Designing a minibinder for a Bacteroidota response regulator

The target was a response regulator transcription factor from Bacteroidota, possibly a single domain of the full protein.

Target sequence: MKKSICIVEDDAGIRDIIGYILEDDSYNVQLCSSAKEFNAIISVSVPDVVVFDIMLPDGNGIELCKEMKDRGNTSSVPVLLMSAHSRPDEAMESGCADAFISKPFDIDYFKDKVTSYLAG

Starting minibinder sequence: PSRERAEEFVAIMYNYFSKQYPNLNEEDFMEIMEKLVDRGASATQLYKGLQLLVEYVEAGKKKLSEEEIDEIVRRA

Co-folded model of the target and the binder:
Amino acid sequence: MKKSICIVEDDAGIRDIIGYILEDDSYNVQLCSSAKEFNAIISVSVPDVVVFDIMLPDGNGIELCKEMKDRGNTSSVPVLLMSAHSRPDEAMESGCADAFISKPFDIDYFKDKVTSYLAG
Amino acid sequence: PSRERAEEFVAIMYNYFSKQYPNLNEEDFMEIMEKLVDRGASATQLYKGLQLLVEYVEAGKKKLSEEEIDEIVRRA
Repeated sequence: MKKSICIVEDDAGIRDIIGYILEDDSYNVQLCSSAKEFNAIISVSVPDVVVFDIMLPDGNGIELCKEMKDRGNTSSVPVLLMSAHSRPDEAMESGCADAFISKPFDIDYFKDKVTSYLAG
Repeated sequence: PSRERAEEFVAIMYNYFSKQYPNLNEEDFMEIMEKLVDRGASATQLYKGLQLLVEYVEAGKKKLSEEEIDEIVRRA
């Protein structure tokens, strides 16, 4: 498996939709339901791109993004933030995320945006 | 995509979006999805059909006419 996408989203419906949209043999998709689950995965592998829902049951996607950017082995990993209640000025002022996606999202935009980070 | 997999995706979409949009009319949703599935629609086309329906719901529509349903099916 050459490239990987990690998605952290607590809503099972949204996770299922994203898994269906991103289904492709050319990359792997890891779907996480919580900050705890993400932290377990990141401890053993570094994804090529990460998407965090801002609101997680056991954490905050902005804080996870900051933690990744503070670590040398993950600081260059592109991060996208998702939210049902768009607060892009707070995410952008943090200087953390590379892109912001509002829910519900445009399928074509979501897939194109996320996979664009795999080229690099 | 098999018809079974498309119908599974339709169920997933309804379960999520009916919670997000309480005024989402189930009969309208199912009619749109059935027409799209019958034509072999891809996941992208099924989701686009849902997005177009949601636009009507956000505009205050509680039930669509057959013309509106047919328009969504054409645009998806």

All structures and binding outcomes described here are computer predictions, not measurements.

The first candidate carried R5N/F9W/K48A, and its predicted hold on the target was looser than that of the starting sequence, which served as the working design. The mutations removed positive charges from the binder's first and third helices and enlarged an aromatic ring in the first. Neither design could be placed reliably on the target, so no contact could be blamed.

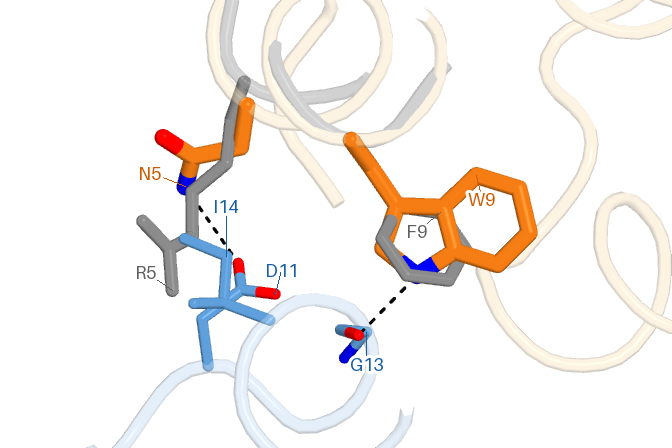
F9W and R5N near target D11, G13 and I14, with the old binder laid onto the new pose; in the close-ups, old side chains are gray, new ones orange and target residues blue. In every panel, a dashed line is a polar contact in that particular model; the text counts only contacts that most of the models share.

F9Q came next, and the computed verdict was detrimental. A polar amide replaced the hydrophobic ring, but with the binding position still uncertain, no contacts explained the decline.

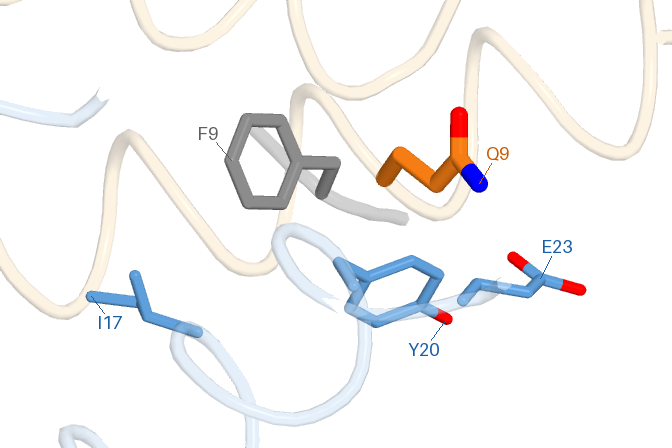
F9Q with target I17, Y20 and E23.

The predicted outcome for F9H, relative to the working design, was a loss. Histidine kept a flat ring at this site, though a smaller and more polar one, and again no dependable complex emerged.

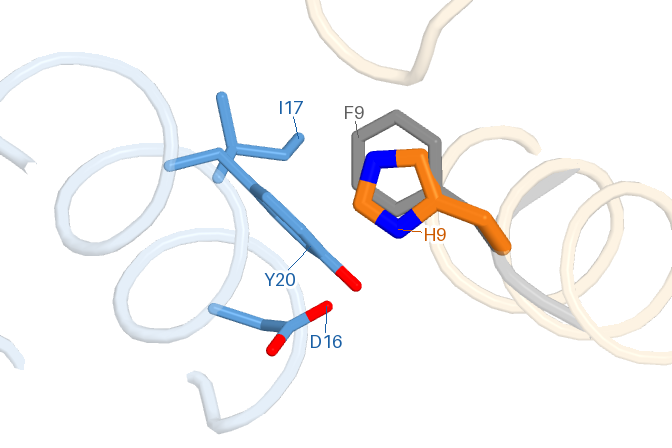
F9H with target D16, I17 and Y20, the old binder laid onto the new pose.

With F9Y, modelled binding held steady. Tyrosine is phenylalanine with an added hydroxyl, so this was a conservative change. It left the binder's placement unresolved and was not kept.

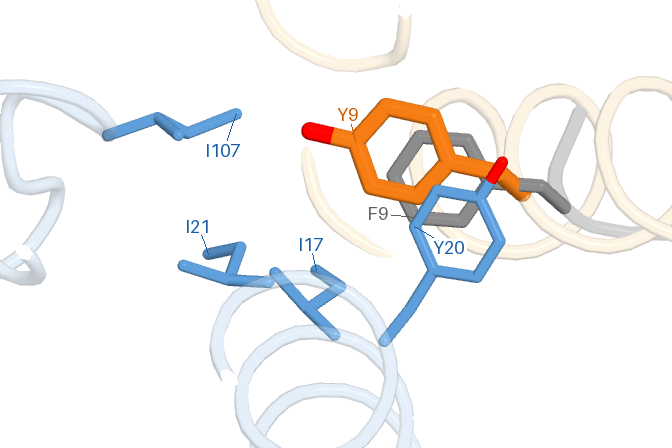
F9Y with target I17, Y20, I21 and I107.

R5E/T44I/K48F gave a worse predicted binder. This candidate reversed a charge in the first helix and put two hydrophobic side chains in place of polar ones in the third. The added greasy surface produced no trustworthy arrangement, and the three effects could not be separated.

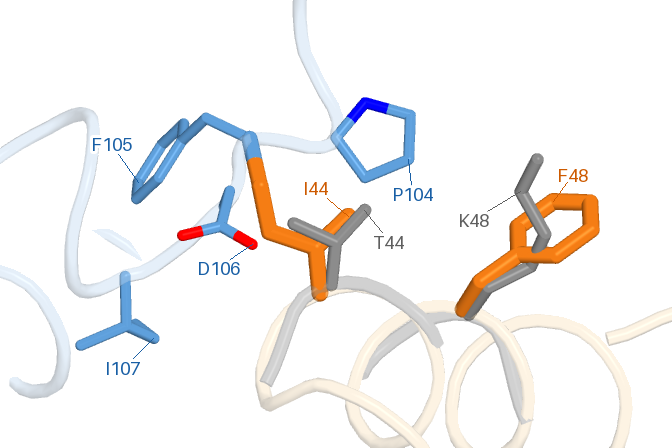
T44I and K48F with target P104, F105, D106 and I107, the old binder laid onto the new pose.

Judged against the working design, A11S/A43K/Q51M had a predicted hold that was neither firmer nor looser. A hydroxyl in the first helix, together with a lysine and a methionine in the third, left the binder without a settled position. The starting sequence stayed in place.

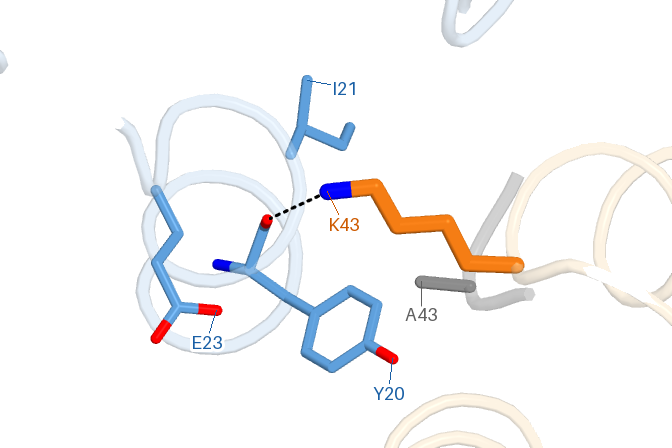
A43K with target Y20, I21 and E23.

For Q45K, the computed verdict was inconsequential. The extra positive charge in the third helix might have suited a target rich in acidic residues, but it established no reliable contact.

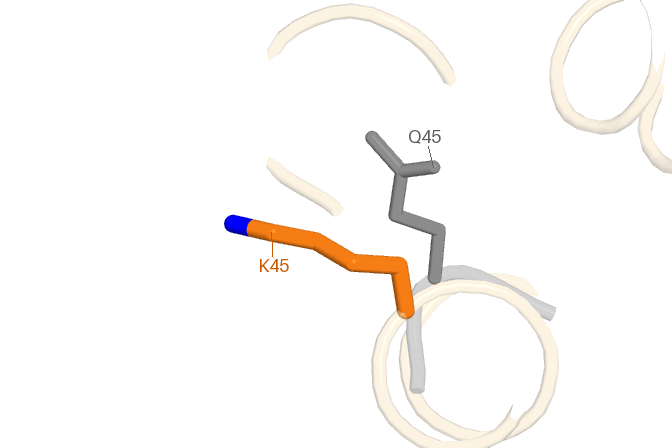
Q45K, with no target residue close enough to be drawn.

The predicted outcome for F9A was a wash. Cutting the ring back to a methyl group cost nothing evident, although glutamine and histidine had both done worse. Polarity may have mattered more than size here, but comparisons between poorly placed designs were weak evidence.

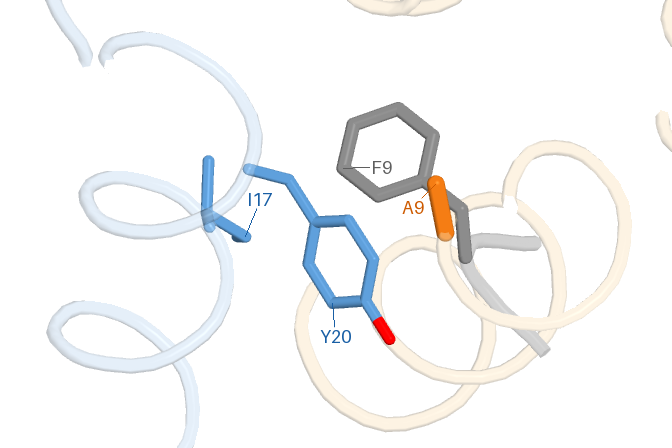
F9A with target I17 and Y20.

With A43Y, predicted binding improved greatly, and this candidate became the working design. Where the alanine had had no definable contacts, the tyrosine in the binder's third helix packed against Y20, E23 and D24 on a target helix, and its backbone hydrogen-bonded to D24. A broad ring can cover surface that a methyl group cannot reach, which probably helped settle the complex. The earlier lysine had brought no such benefit, although it had come with other mutations.

Other contacts could now be read as well. In the binder's first helix, E8 hydrogen-bonded to target Y20, while F9 lay against target I17, Y20 and I21. In the third helix, binder Y47 sat among target I17, I21, F105 and I107.

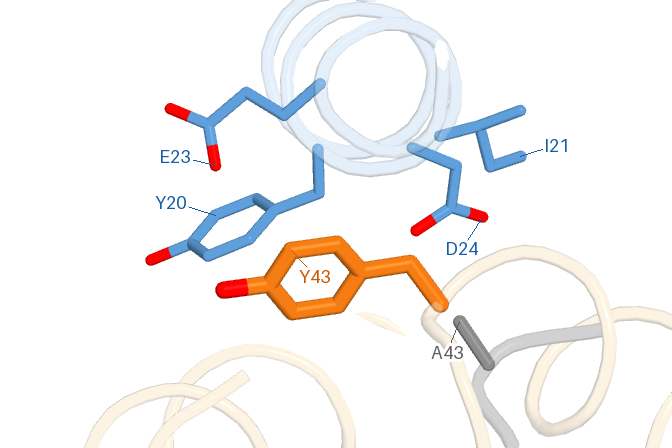
A43Y with target Y20, I21, E23 and D24.

E8V/F9Y/Y47K gave a far worse predicted binder, which adopted a different orientation. Binder V8 could not make the glutamate's hydrogen bond to target Y20 and lay against target P104 instead, while binder Y9 moved to target G13 and I14. Binder Y47 had both packed into a hydrophobic patch and hydrogen-bonded to the backbone of target F105; the lysine gave up these contacts for a salt bridge with target D16. A charge is costly to bury among nonpolar side chains, which may have driven the rearrangement, though no mutation was isolated.

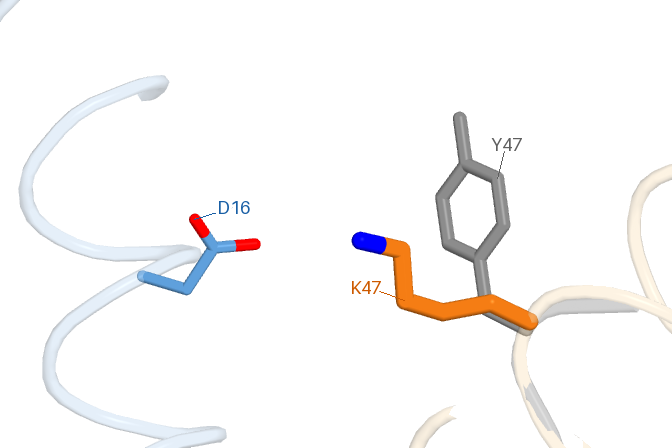
Y47K with target D16, the old binder laid onto the new pose.

Against the working design, E8L/F9L/Y47D had a far looser predicted hold, and the binder no longer had a credible placement. Leucine could not replace the hydrogen bond from binder E8 to target Y20, and the aromatic rings of binder F9 and Y47 were both gone. A short, charged aspartate seemed especially ill suited to target I17, I21, F105 and I107, but all three changes could have contributed.

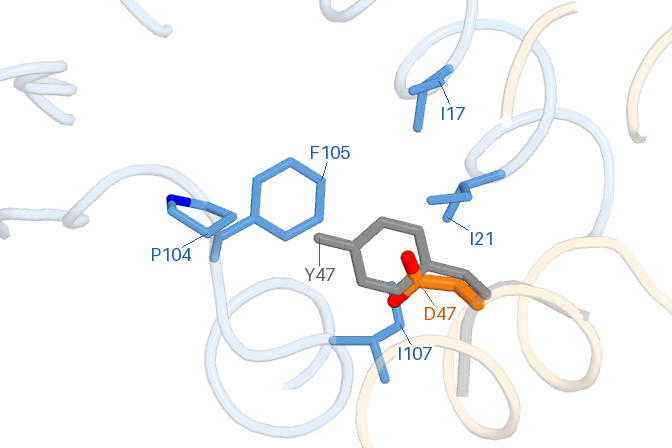
Y47D with target I17, I21, P104, F105 and I107, the variant laid onto the earlier design's pose.

For Y16W/Y21P/Q51R, the computed verdict was strongly detrimental. In the first helix, binder W16 kept the tyrosine's packing on target G13, I14 and I17 and hydrogen-bonded to target D11. In the following loop, proline lost the faint contact of binder Y21 with target P104. Binder Q51 had hydrogen-bonded to target D106 and the backbone of I107, whereas the arginine merely packed on target P104.

Binder Y43 picked up target I21, but both it and binder T44 lost their backbone hydrogen bonds to target D24. The third helix thus lost polar anchors at both ends of its contact surface, a plausible reason for the decline.

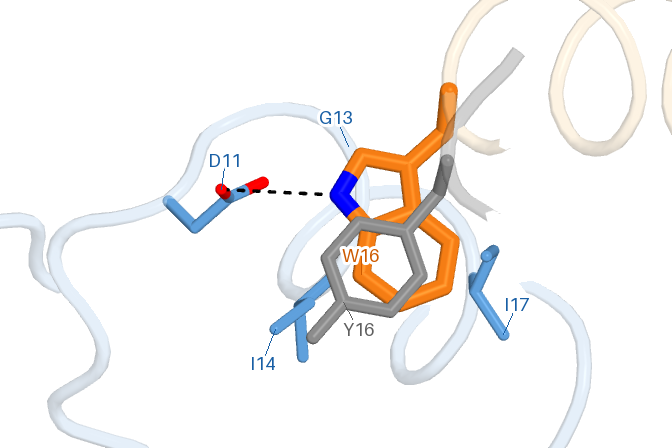
Y16W with target D11, G13, I14 and I17.

The predicted outcome for E31K was a wash. This site in the binder's second helix made no lasting contact with the target as either glutamate or lysine, so the charge reversal had no evident partner to act on.

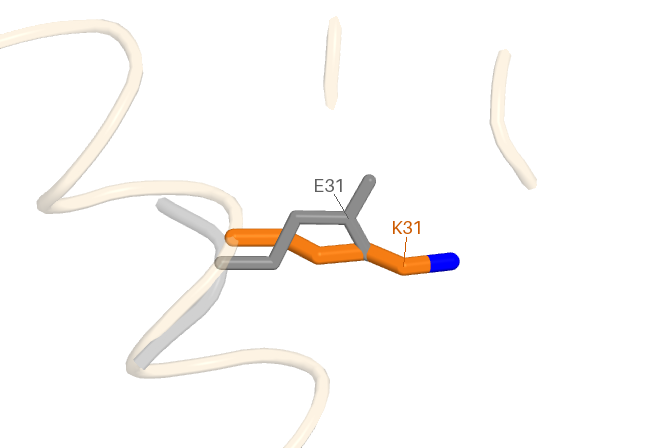
E31K, with no target residue close enough to be drawn.

With P1M/Q20I/V37I, modelled binding improved, and all three mutations joined A43Y in the working design. Position 1 at the binder's tip and position 37 in its second helix stayed clear of the target before and after. Binder I20, at the end of the first helix, grazed target P104, which the glutamine had not steadily reached, and binder T44 gained packing on target I107. A slightly snugger hydrophobic fit was possible, but these small changes did not clearly explain the gain or credit any one mutation.

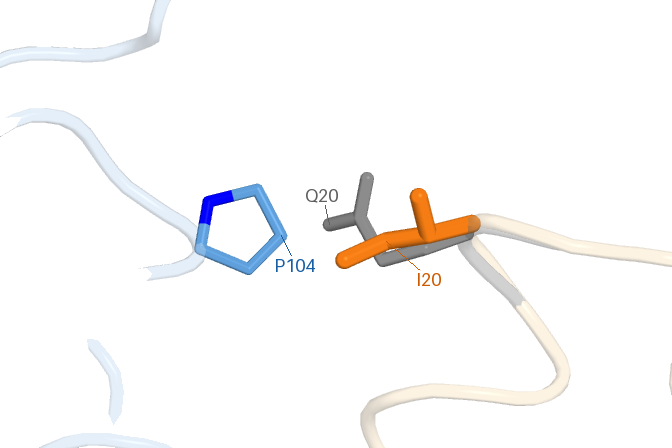
Q20I with target P104.

F9E/Y21M/Y47F gave a far worse predicted binder, with no well-defined complex. Glutamate put a charge where binder F9 had packed on target I17 and Y20, and methionine replaced a loop tyrosine that only brushed target P104. Phenylalanine kept the ring at binder position 47 but lacked the hydroxyl able to bond with the backbone of target F105. Either the new charge or the missing hydroxyl could have been costly, and this candidate could not distinguish them.

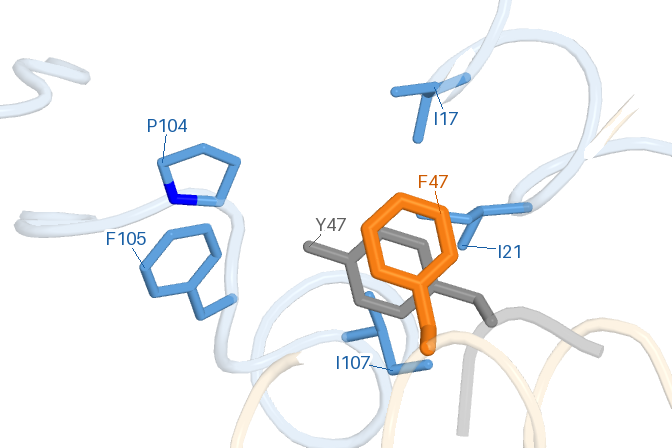
Y47F with target I17, I21, P104, F105 and I107.

Compared with the working design, I12L/F17P/S42V had a much looser predicted hold, and its position on the target became uncertain. Binder I12 had packed on target D16, I17 and Y20, binder F17 on target P104, and binder S42, in a loop, had just reached target D24. Proline lacks the backbone hydrogen that a helix needs, so F17P may have distorted the first helix as well as removing a ring. The changes of shape at the other two sites could also have mattered.

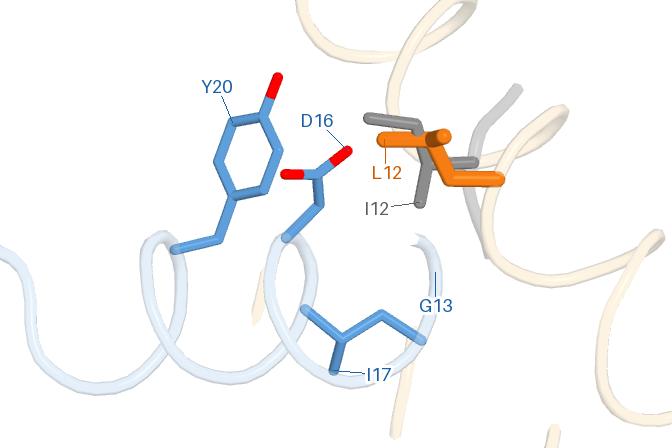
I12L with target G13, D16, I17 and Y20.

For I12K/I20H/Y47W, the computed verdict was heavily detrimental, and the binder shifted on the target. Binder K12 gave up the isoleucine's packing and only skimmed target G13, while binder H20 lay against target A84 instead of P104. Binder W47 still hydrogen-bonded to the backbone of target F105, but traded target I21 for I14 and P104.

Binder Y16 and F17 found new contacts with target K103. Meanwhile, binder R5 lost its packing on target Y20 and its salt bridge with E23, and binder E8 lost its hydrogen bond to target Y20. The new contacts apparently could not make up for the first helix's lost grip around that tyrosine.

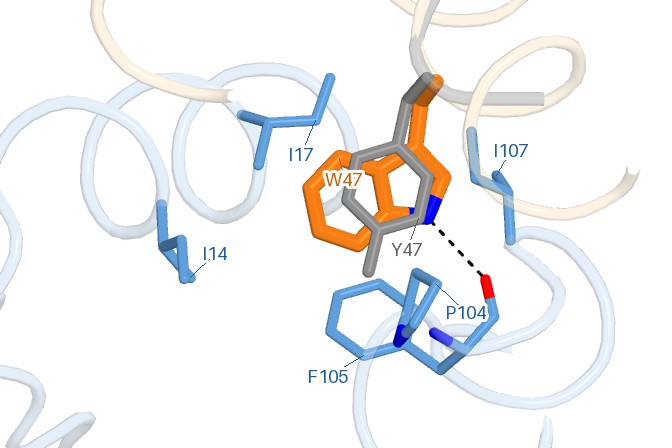
Y47W with target I14, I17, P104, F105 and I107, the old binder laid onto the new pose.

The predicted outcome for E27R was a wash. As with E31K, this reversed a charge in the second helix, and neither side chain engaged the target consistently. The mutation was not kept.

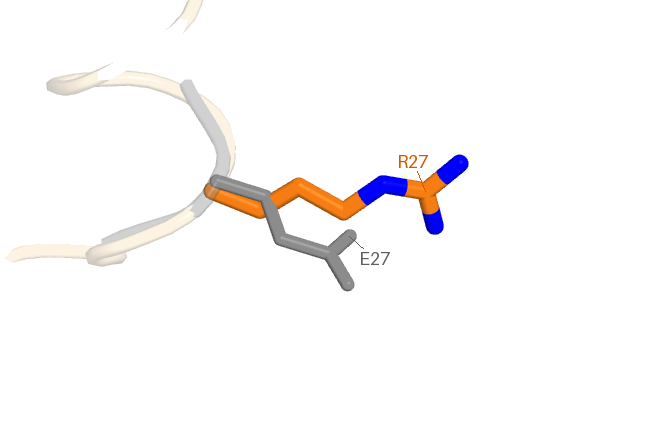
E27R, with no target residue close enough to be drawn.

With E55R, predicted binding held steady. The glutamate in the binder's third helix had had no stable partner, whereas the arginine formed a salt bridge with target D106. Exposed ion pairs compete with water and often add little, which may explain why the new contact brought no advantage. The working design stayed as it was.

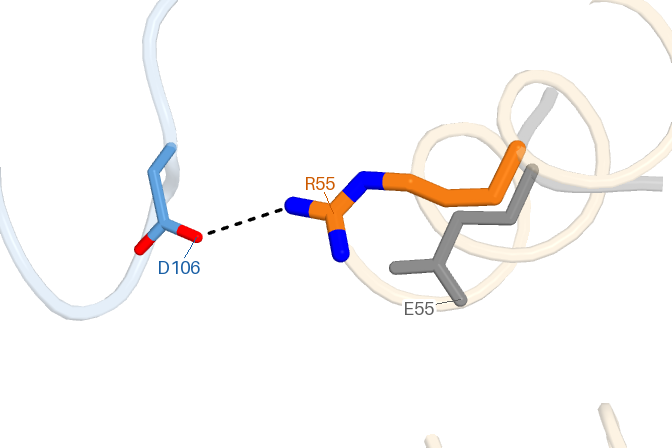
E55R with target D106.

The best design overall carried P1M/Q20I/V37I/A43Y. It had a confidently modelled interface and was predicted to bind far better than the starting sequence.

Final sequence: MSRERAEEFVAIMYNYFSKIYPNLNEEDFMEIMEKLIDRGASYTQLYKGLQLLVEYVEAGKKKLSEEEIDEIVRRA

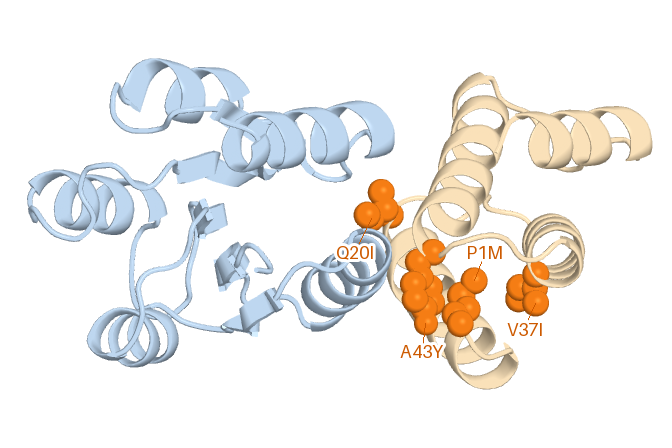
The whole final complex, with the target in pale blue, the binder in pale orange and side chains that differ from the start as orange spheres.

For this target, the predictions favored two binder helices covering the hydrophobic patch of target I17, Y20, I21, F105 and I107, with polar contacts around its rim. In the third helix, the clearest preference was for tyrosine at position 43, against target Y20, E23 and D24, the only gain traced to a single mutation. Binder Y47 supplied a ring for the patch and a hydrogen bond to the backbone of target F105. Around it, polar side chains suited the rim: binder T44 bonded to target D24 and K111, binder K48 paired with target D108, and binder Q51 bonded to target D106 and the backbone of I107.

In the first helix, the favored design used hydrophobic or aromatic side chains, with binder F9, I12, M13 and Y16 around target I17, and binder F17 on target P104. Charged residues lay at the edge, where binder R5 paired with target E23 and binder E8 bonded to target Y20.

The predictions argued against charges at binder positions 9, 12 and 47, proline within the first helix, and replacing binder Y47 or disrupting the hydrogen bonds to target D24. These cautions came from combined mutations, so the individual costs remained uncertain. Reversing charges at binder positions 27, 31 or 55 offered no predicted benefit, even when it added a salt bridge.